# Nanobody recognition of an Acinetobacter DUF2750 domain-containing protein

Target, a DUF2750 domain-containing protein from Acinetobacter: MLILGKLKNNHTFWNVDYMEVTLDQVRSVFEDVRQNRMTREEASVWAFSVISASDNDSLTLIPNEKKDKVWKGIEFLGGIDLIGIPDGYLFNEEDIIIAMTELI

Starting nanobody (numbered sequentially, not by an antibody scheme): QVQLVESGGGMVQPGGSLRLSCAASGFTSSPPFISWVRRAPGKGPEWVSTIYGRSGVTSYADSVKGRFTISRDNAKNTLYLQMNSLKPEDTALYYCATKTTPGGTGFDHWGQGTQVTVSS

The two are predicted to dock like this:
């Protein structure tokens, strides 16, 4: 969810918020999936929320010099719940570990 | 409305090459990834390759690694699949597909497919 209704200002535009995503947050989501603290579906939902914020010009990636790594992680997580053929998820555990070491 | 339209299929001999195209239109924002999926006669769908939108990272099924190359031309909103060293088992209807909404368990937009037939 891109909208944070907790800002102090009393404008009628409270539903327009900005999102900040750090490389450490992306790495934490990867680890949470690996440790079964977050489902792949939950990670994908989060990743699409970040993509949506970017599409609305409401996203900052931190640190700026690592923004490419942040994006690689977000895009991988967006597809982490895809079902492969014939059974189970498209990306197995090894694929997730490789993404963690090579993309982020 | 969102459309994906595949083209470039045809008949080739084993060892031949084809390049498939997938023209994308009607998206309000670029999808984070687009994939090629194929369906051989009498079989279920088989994932072939994916390219990620902003990063350009690519991935391939083991059965096609080294023979197929996925690429994208952002200026033309077109995805390509270069298929080399084609084998009879590559015979299938080839689709491009993407996921644009969170949740669910699969691709939510598909093209109509383009037929690839590899035979002597």
């Amino acid at each position: 969810m891109l909208i944070l209704g907790k800002l102090k200002n009393n404008h009628t535009f409270w539903n327009v918020d900005y999102m900040e995503v750090t490389l450490d947050q992306v790495r934490s989501v990867f680890e949470d999936v690996r440790q079964n603290r977050m489902t792949r579906e939950e990670a994908s939902v989060w990743a699409f929320s970040v993509i949506s914020a970017s599409d609305n010009d409401s996203l900052t990636l931190i640190p700026n010099e690592k923004k490419d790594k942040v994006w690689k992680g977000i895009e991988f997580l967006g597809g982490i719940d895809l079902i492969g053929i014939p059974d189970g998820y498209l990306f197995n555990e090894e694929d997730i570990i490789i993404a963690m070491t090579e993309l982020i | 409305q969102v459309q994906l339209v595949e083209s470039g299929g045809g008949m080739v001999q084993p060892g031949g090459s084809l390049r498939l195209s997938c023209a994308a239109s009607g998206f309000t924002s670029s999808p984070p990834f687009i994939s090629w999926v194929r369906r051989a006669p009498g079989k279920g769908p088989e994932w072939v390759s994916t390219i990620y939108g902003r990063s350009g990272v690519t991935s391939y099924a083991d059965s096609v690694k080294g023979r197929f190359t996925i690429s994208r031309d952002n200026a033309k909103n077109t995805l390509y699949l270069q298929m080399n060293s084609l084998k009879p088992e590559d015979t299938a209807l080839y689709y491009c597909a993407t996921k644009t909404t969170p949740g669910g368990t699969g691709f939510d937009h598909w093209g109509q497919g383009t037929q690839v037939t590899v035979s002597s």

All structures and outcomes here were computed rather than measured, so each effect on binding is a prediction.

Round 1. For predicted binding, Gly53Leu in the nanobody's CDR2 was highly beneficial, and it became the running best. Glycine had only grazed the target's helical Glu75, whereas leucine hydrogen-bonded to it through the backbone. Binder Pro32 also settled against that glutamate, although binder Ser29 and Arg54 lost some contact. Since the new bond used the main chain, leucine may have acted by restraining a flexible loop.

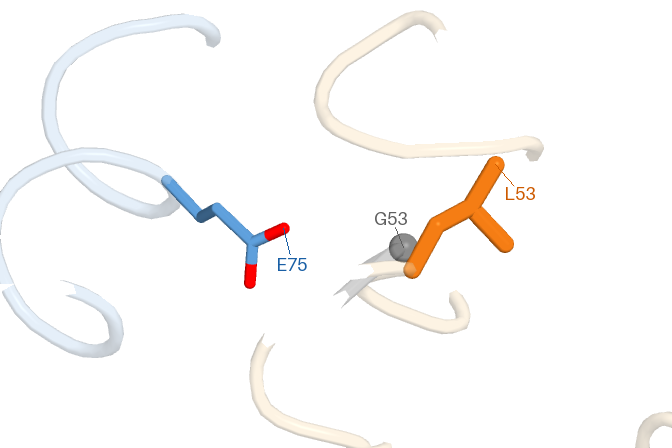
Gly53Leu beside target Glu75, with the old residue in gray, the new side chain in orange and the target in blue. Here and below, any dashes link polar atoms that lie close in one sampled model; the discussion ignores those that don't recur across predictions.

Round 2. With Ser55Arg in CDR2, binding was expected to be much poorer, and the mutation was dropped. Serine had rested against target Lys72 and hydrogen-bonded to target Glu75 through both backbone and side chain. The variant could not be placed reliably, perhaps because a long side chain did not fit a site suited to a small hydroxyl group.

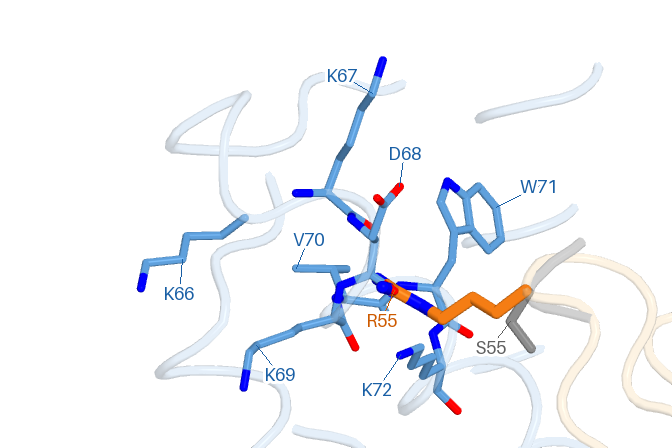
Ser55Arg laid onto the earlier design's pose, near target residues Lys66 to Lys72.

Round 3. Val57Trp in CDR2 probably made little difference to modelled binding, and it was not kept. Valine had touched target Lys72 and Leu103; tryptophan retained the lysine but exchanged the leucine for target Phe76. One hydrophobic contact apparently substituted for another.

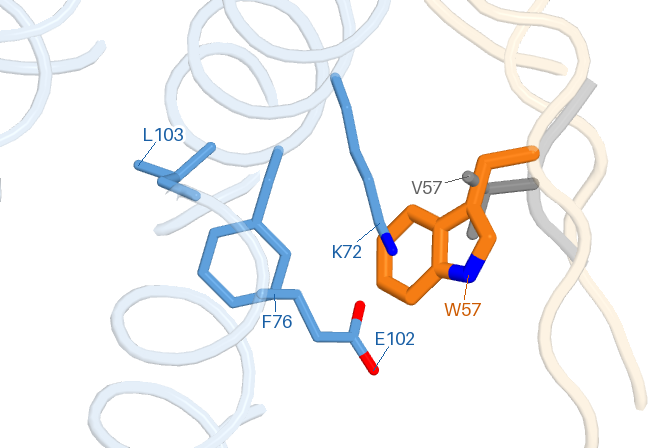
Val57Trp with target Lys72, Phe76, Glu102 and Leu103.

Round 4. For the variant Ser55Glu+Thr101Phe, predicted affinity fell far below the running best, which stood. No dependable pose emerged. Binder Ser55 had bonded to target Glu75, while Thr101 in CDR3 had only brushed target Phe48. A larger, acidic residue beside that glutamate was a plausible cause, but the mutations were not separated.

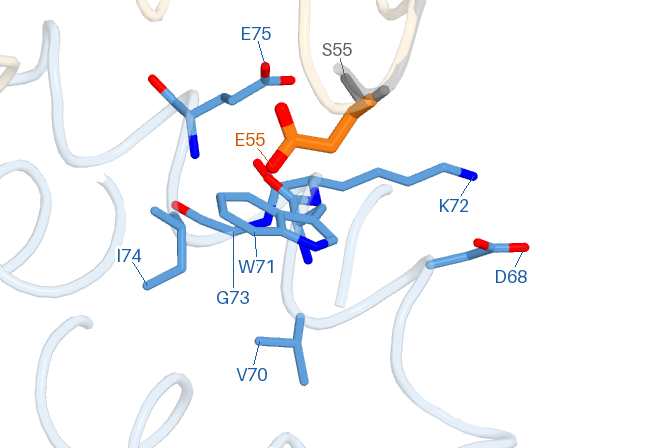
Ser55Glu laid onto the earlier design's pose, near target Trp71, Lys72 and Glu75.

Round 5. Introducing Gly103Ser in CDR3 brought a decline in predicted binding, so glycine stayed. It had lightly touched target Val45, whereas serine found no lasting partner, and binder Lys99 gained a hydrogen bond to the backbone of target Gly78. These contacts did not explain the decline; the loop may have needed glycine's conformational freedom.

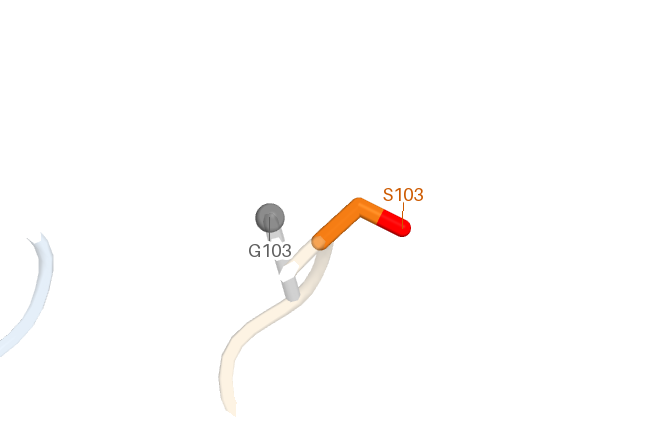
Gly103Ser, with no target residue close enough to be drawn.

Round 6. For modelled binding, Pro32Gln in CDR1 was very harmful, and it was discarded. Proline had lain against target Phe48, Ile51 and Glu75, and the variant lacked a reliable pose. A flexible, polar side chain was presumably a poor substitute for a rigid, nonpolar ring on this largely hydrophobic patch.

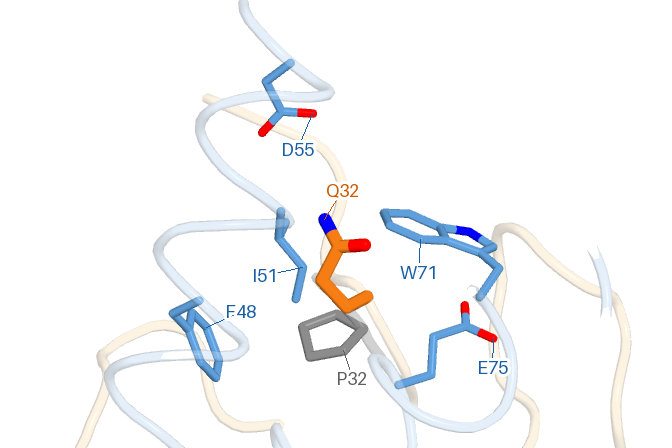
Pro32Gln with target Phe48, Ile51 and Glu75.

Round 7. When Lys99Phe was made in CDR3, binding was predicted to be much poorer, and lysine remained. Lysine had contacted target Phe48 and formed a salt bridge with target Asp81. Phenylalanine kept the former contact and also reached target Gly78, Gly79 and Leu82, but it could not pair with the acid. The added nonpolar contact apparently failed to repay that loss.

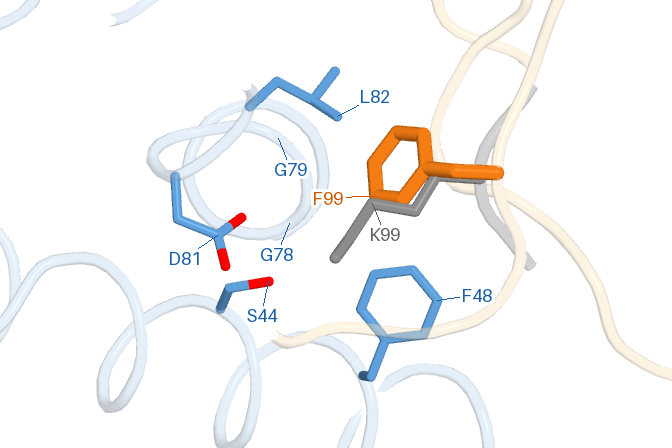
Lys99Phe with target Phe48, Gly78, Gly79, Asp81 and Leu82.

Round 8. Ser55Asn was predicted to impair binding severely, and it was rejected. Serine's hydrogen bonds to target Glu75 gave way to an uncertain pose. Because asparagine is neutral and can also donate hydrogen bonds, the result suggested that size and geometry mattered here beyond polarity alone.

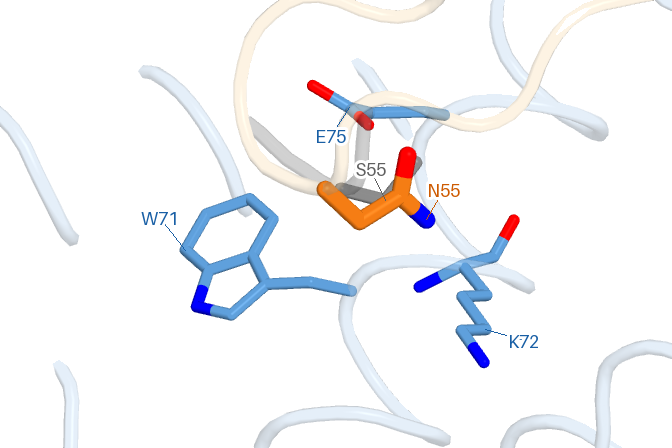
Ser55Asn laid onto the earlier design's pose, with target Trp71, Lys72 and Glu75.

Round 9. For the CDR3 variant Lys99Arg+Gly106Asp, computed affinity rose above the running best, and both mutations were carried forward. Arginine preserved the contact with target Phe48 and the salt bridge to target Asp81, adding contact with target Leu82 and a hydrogen bond to the backbone of target Gly78. Binder residue 106 only skimmed that leucine before and after, while binder Ser30 replaced Ser29 in bonding to target Asp55. Arginine's broad guanidinium group, able to serve several acceptors, offered a plausible explanation, though neither mutation was tested alone.

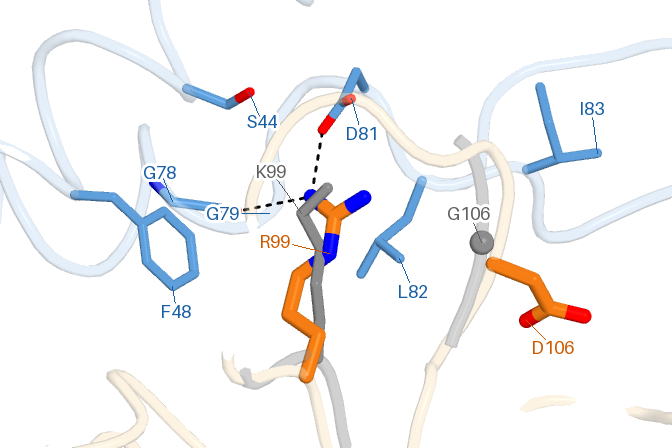
Lys99Arg+Gly106Asp with target Phe48, Gly78, Asp81 and Leu82.

Round 10. Introducing Thr105Gly in CDR3 gave an improvement in predicted binding and a new running best. Threonine's packing against target Ile83 disappeared, but the hydrogen bond between their backbones survived. The binder's main chain gained bonds from Gly105 to target Asp81 and from Gly103 to target Ser44. Removing a branched side chain may have let the loop fit more closely.

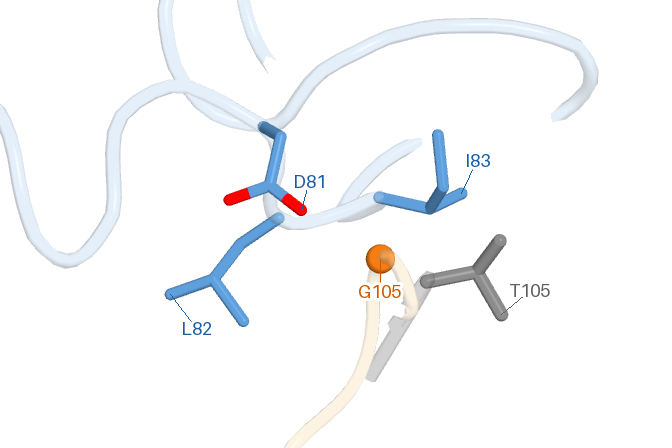
Thr105Gly with target Asp81, Leu82 and Ile83.

Round 11. For predicted binding, Arg99Ser was severely harmful, and arginine was retained. The variant had no trustworthy pose. Short and uncharged, serine presumably could replace neither the salt bridge to target Asp81 nor the packing against target Phe48 and Leu82. Together with round 7, this argued for a long, positively charged side chain.

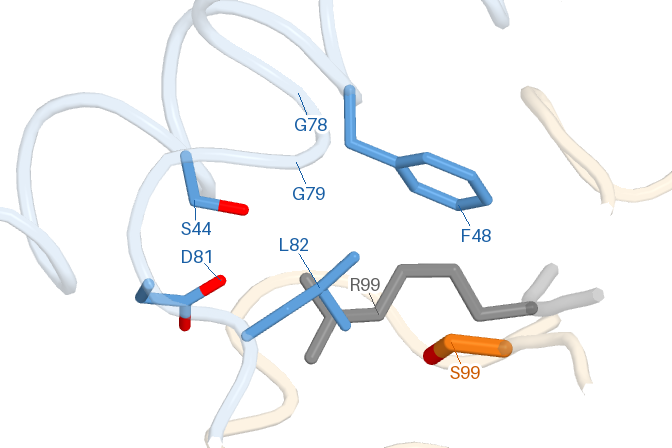
Arg99Ser with target Phe48, Gly78, Asp81 and Leu82.

Round 12. With Ser30His in CDR1, binding was expected to be comparable, and the running best was unchanged. Histidine reproduced serine's backbone and side-chain hydrogen bonds to target Asp55 and also leaned against it. Either polar residue seemed adequate, with the extra contact adding little.

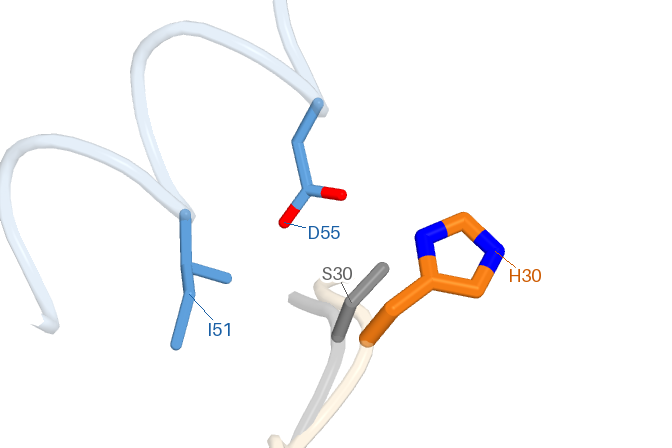
Ser30His with target Ile51 and Asp55.

Round 13. Tyr52Arg+Thr101Ile greatly impaired modelled binding, and the pair was dropped. In CDR2, tyrosine had covered target Glu75 and Phe76, but arginine touched only the glutamate, with which binder Leu53 lost its hydrogen bond and Arg54 its packing. Binder residue 101 remained at the fringe of target Phe48. Losing the aromatic ring may have unsettled CDR2, although a contribution from isoleucine could not be excluded.

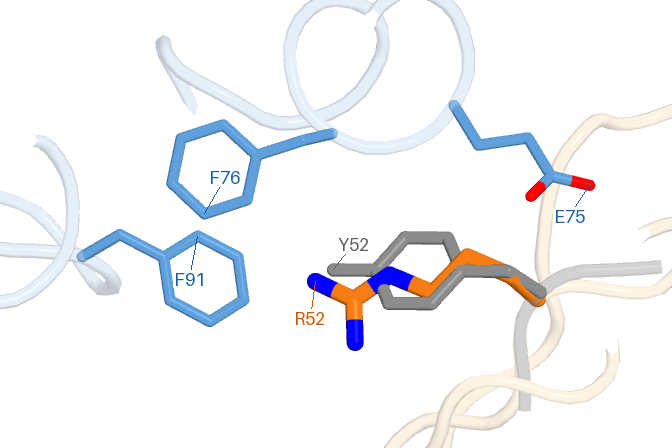
Tyr52Arg with target Glu75, Phe76 and Phe91.

Round 14. For the CDR1 variant Phe33Tyr, predicted affinity decreased relative to the running best, so phenylalanine stayed. Both rings lay over target Gly78, Gly79 and Leu82, and tyrosine added a hydrogen bond to the backbone of that Gly78. However, binder Gly103 and Gly105 lost their bonds to target Ser44 and Asp81, respectively. Accommodating the hydroxyl apparently cost more in CDR3 than it gained locally.

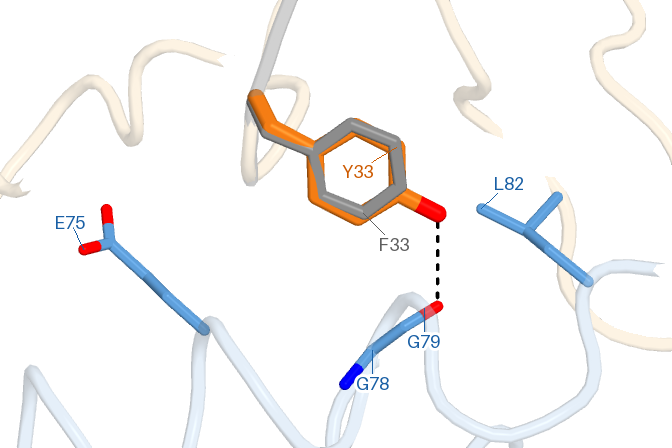
Phe33Tyr with target Glu75, Gly78, Gly79 and Leu82.

Round 15. Introducing Asp106Arg produced no appreciable shift in predicted binding, and aspartate was kept. Both residues made only glancing contact with target Leu82. Tolerance of a charge reversal suggested that the gain in round 9 had not depended on a negative charge here.

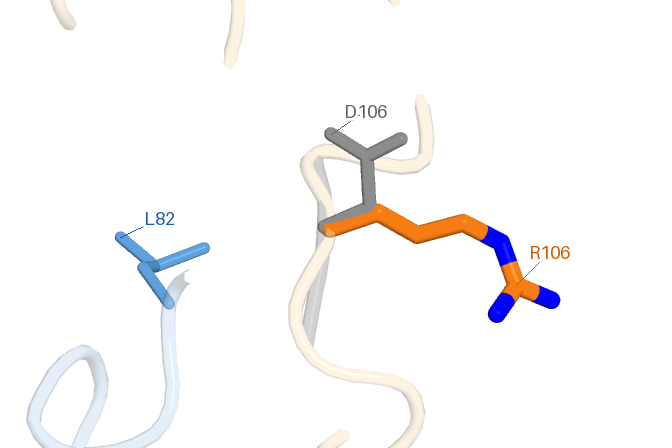
Asp106Arg beside target Leu82.

Round 16. For computed binding, Arg54Tyr+Phe107Ile was very harmful, and neither mutation was retained. In CDR2, tyrosine kept arginine's contacts with target Trp71 and Glu75 and reached target Ile51, but it lost a hydrogen bond to target Ser54 and replaced the salt bridge to target Asp55 with a hydrogen bond. In CDR3, isoleucine still touched target Leu82, as phenylalanine had. Binder Ser30, Phe33 and Tyr52 each lost some contact, suggesting a wider loosening that could not be assigned to either mutation.

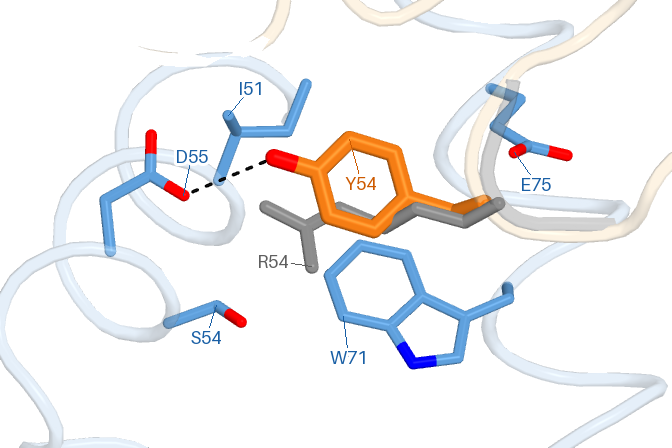
Arg54Tyr with target Ile51, Ser54, Asp55, Trp71 and Glu75.

Round 17. Arg54Trp probably left modelled binding about the same, and it was not adopted. Tryptophan gave up the polar links to target Ser54 and Asp55, held on to target Trp71 and Glu75, and reached target Asp68. Binder Leu53 also lost its backbone hydrogen bond. The new packing may have compensated, which suggested that losing the salt bridge did not by itself explain round 16.

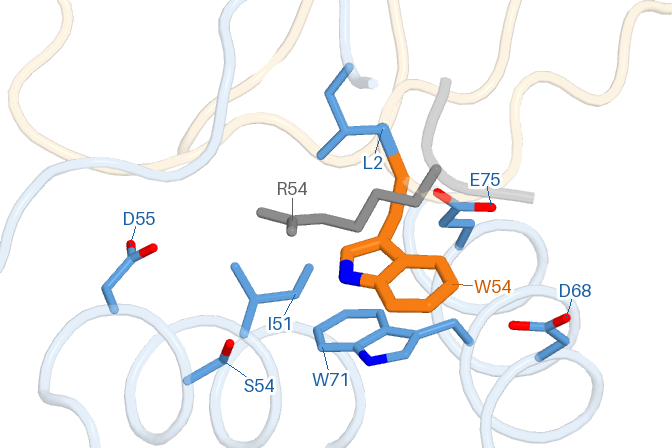
Arg54Trp with target Ser54, Asp55, Asp68, Trp71 and Glu75.

The best design overall carried Gly53Leu+Lys99Arg+Thr105Gly+Gly106Asp. It had a confidently modelled interface and ranked far above the start in predicted binding.

Final nanobody: QVQLVESGGGMVQPGGSLRLSCAASGFTSSPPFISWVRRAPGKGPEWVSTIYLRSGVTSYADSVKGRFTISRDNAKNTLYLQMNSLKPEDTALYYCATRTTPGGGDFDHWGQGTQVTVSS

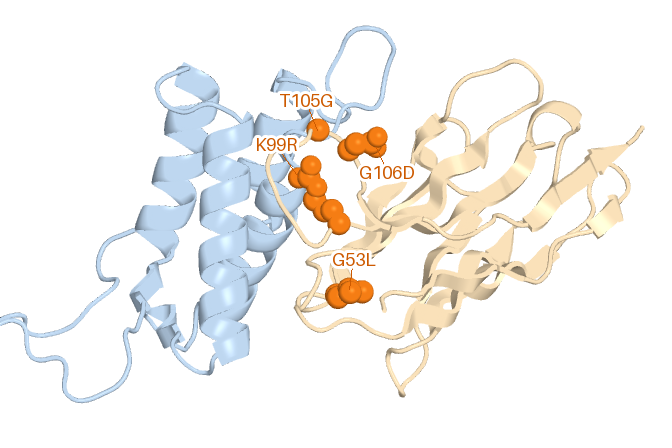
The final complex, with the target in pale blue, the binder in pale orange and the side chains that differ from the start as orange spheres.

The predictions favored a binder that engaged this target with all three CDRs. In CDR1, they favored nonpolar rings: Pro32 against target Phe48 and Ile51, and Phe33 over target Gly78, Gly79 and Leu82. In CDR2, they favored a close fit around target Glu75, with leucine rather than glycine at 53, a small serine at 55 and probably an aromatic residue at 52. In CDR3, they favored a long cation at 99 for target Asp81, and glycines at 103 and 105 whose backbones bonded to target Ser44, Asp81 and Ile83.

Binder positions 30, 54, 57 and 106 each tolerated a substantial change without predicted gain. The changes to avoid were enlarging residue 55, removing the charge at 99, adding polar groups at 32 or 33, and placing side chains at 103 or 105.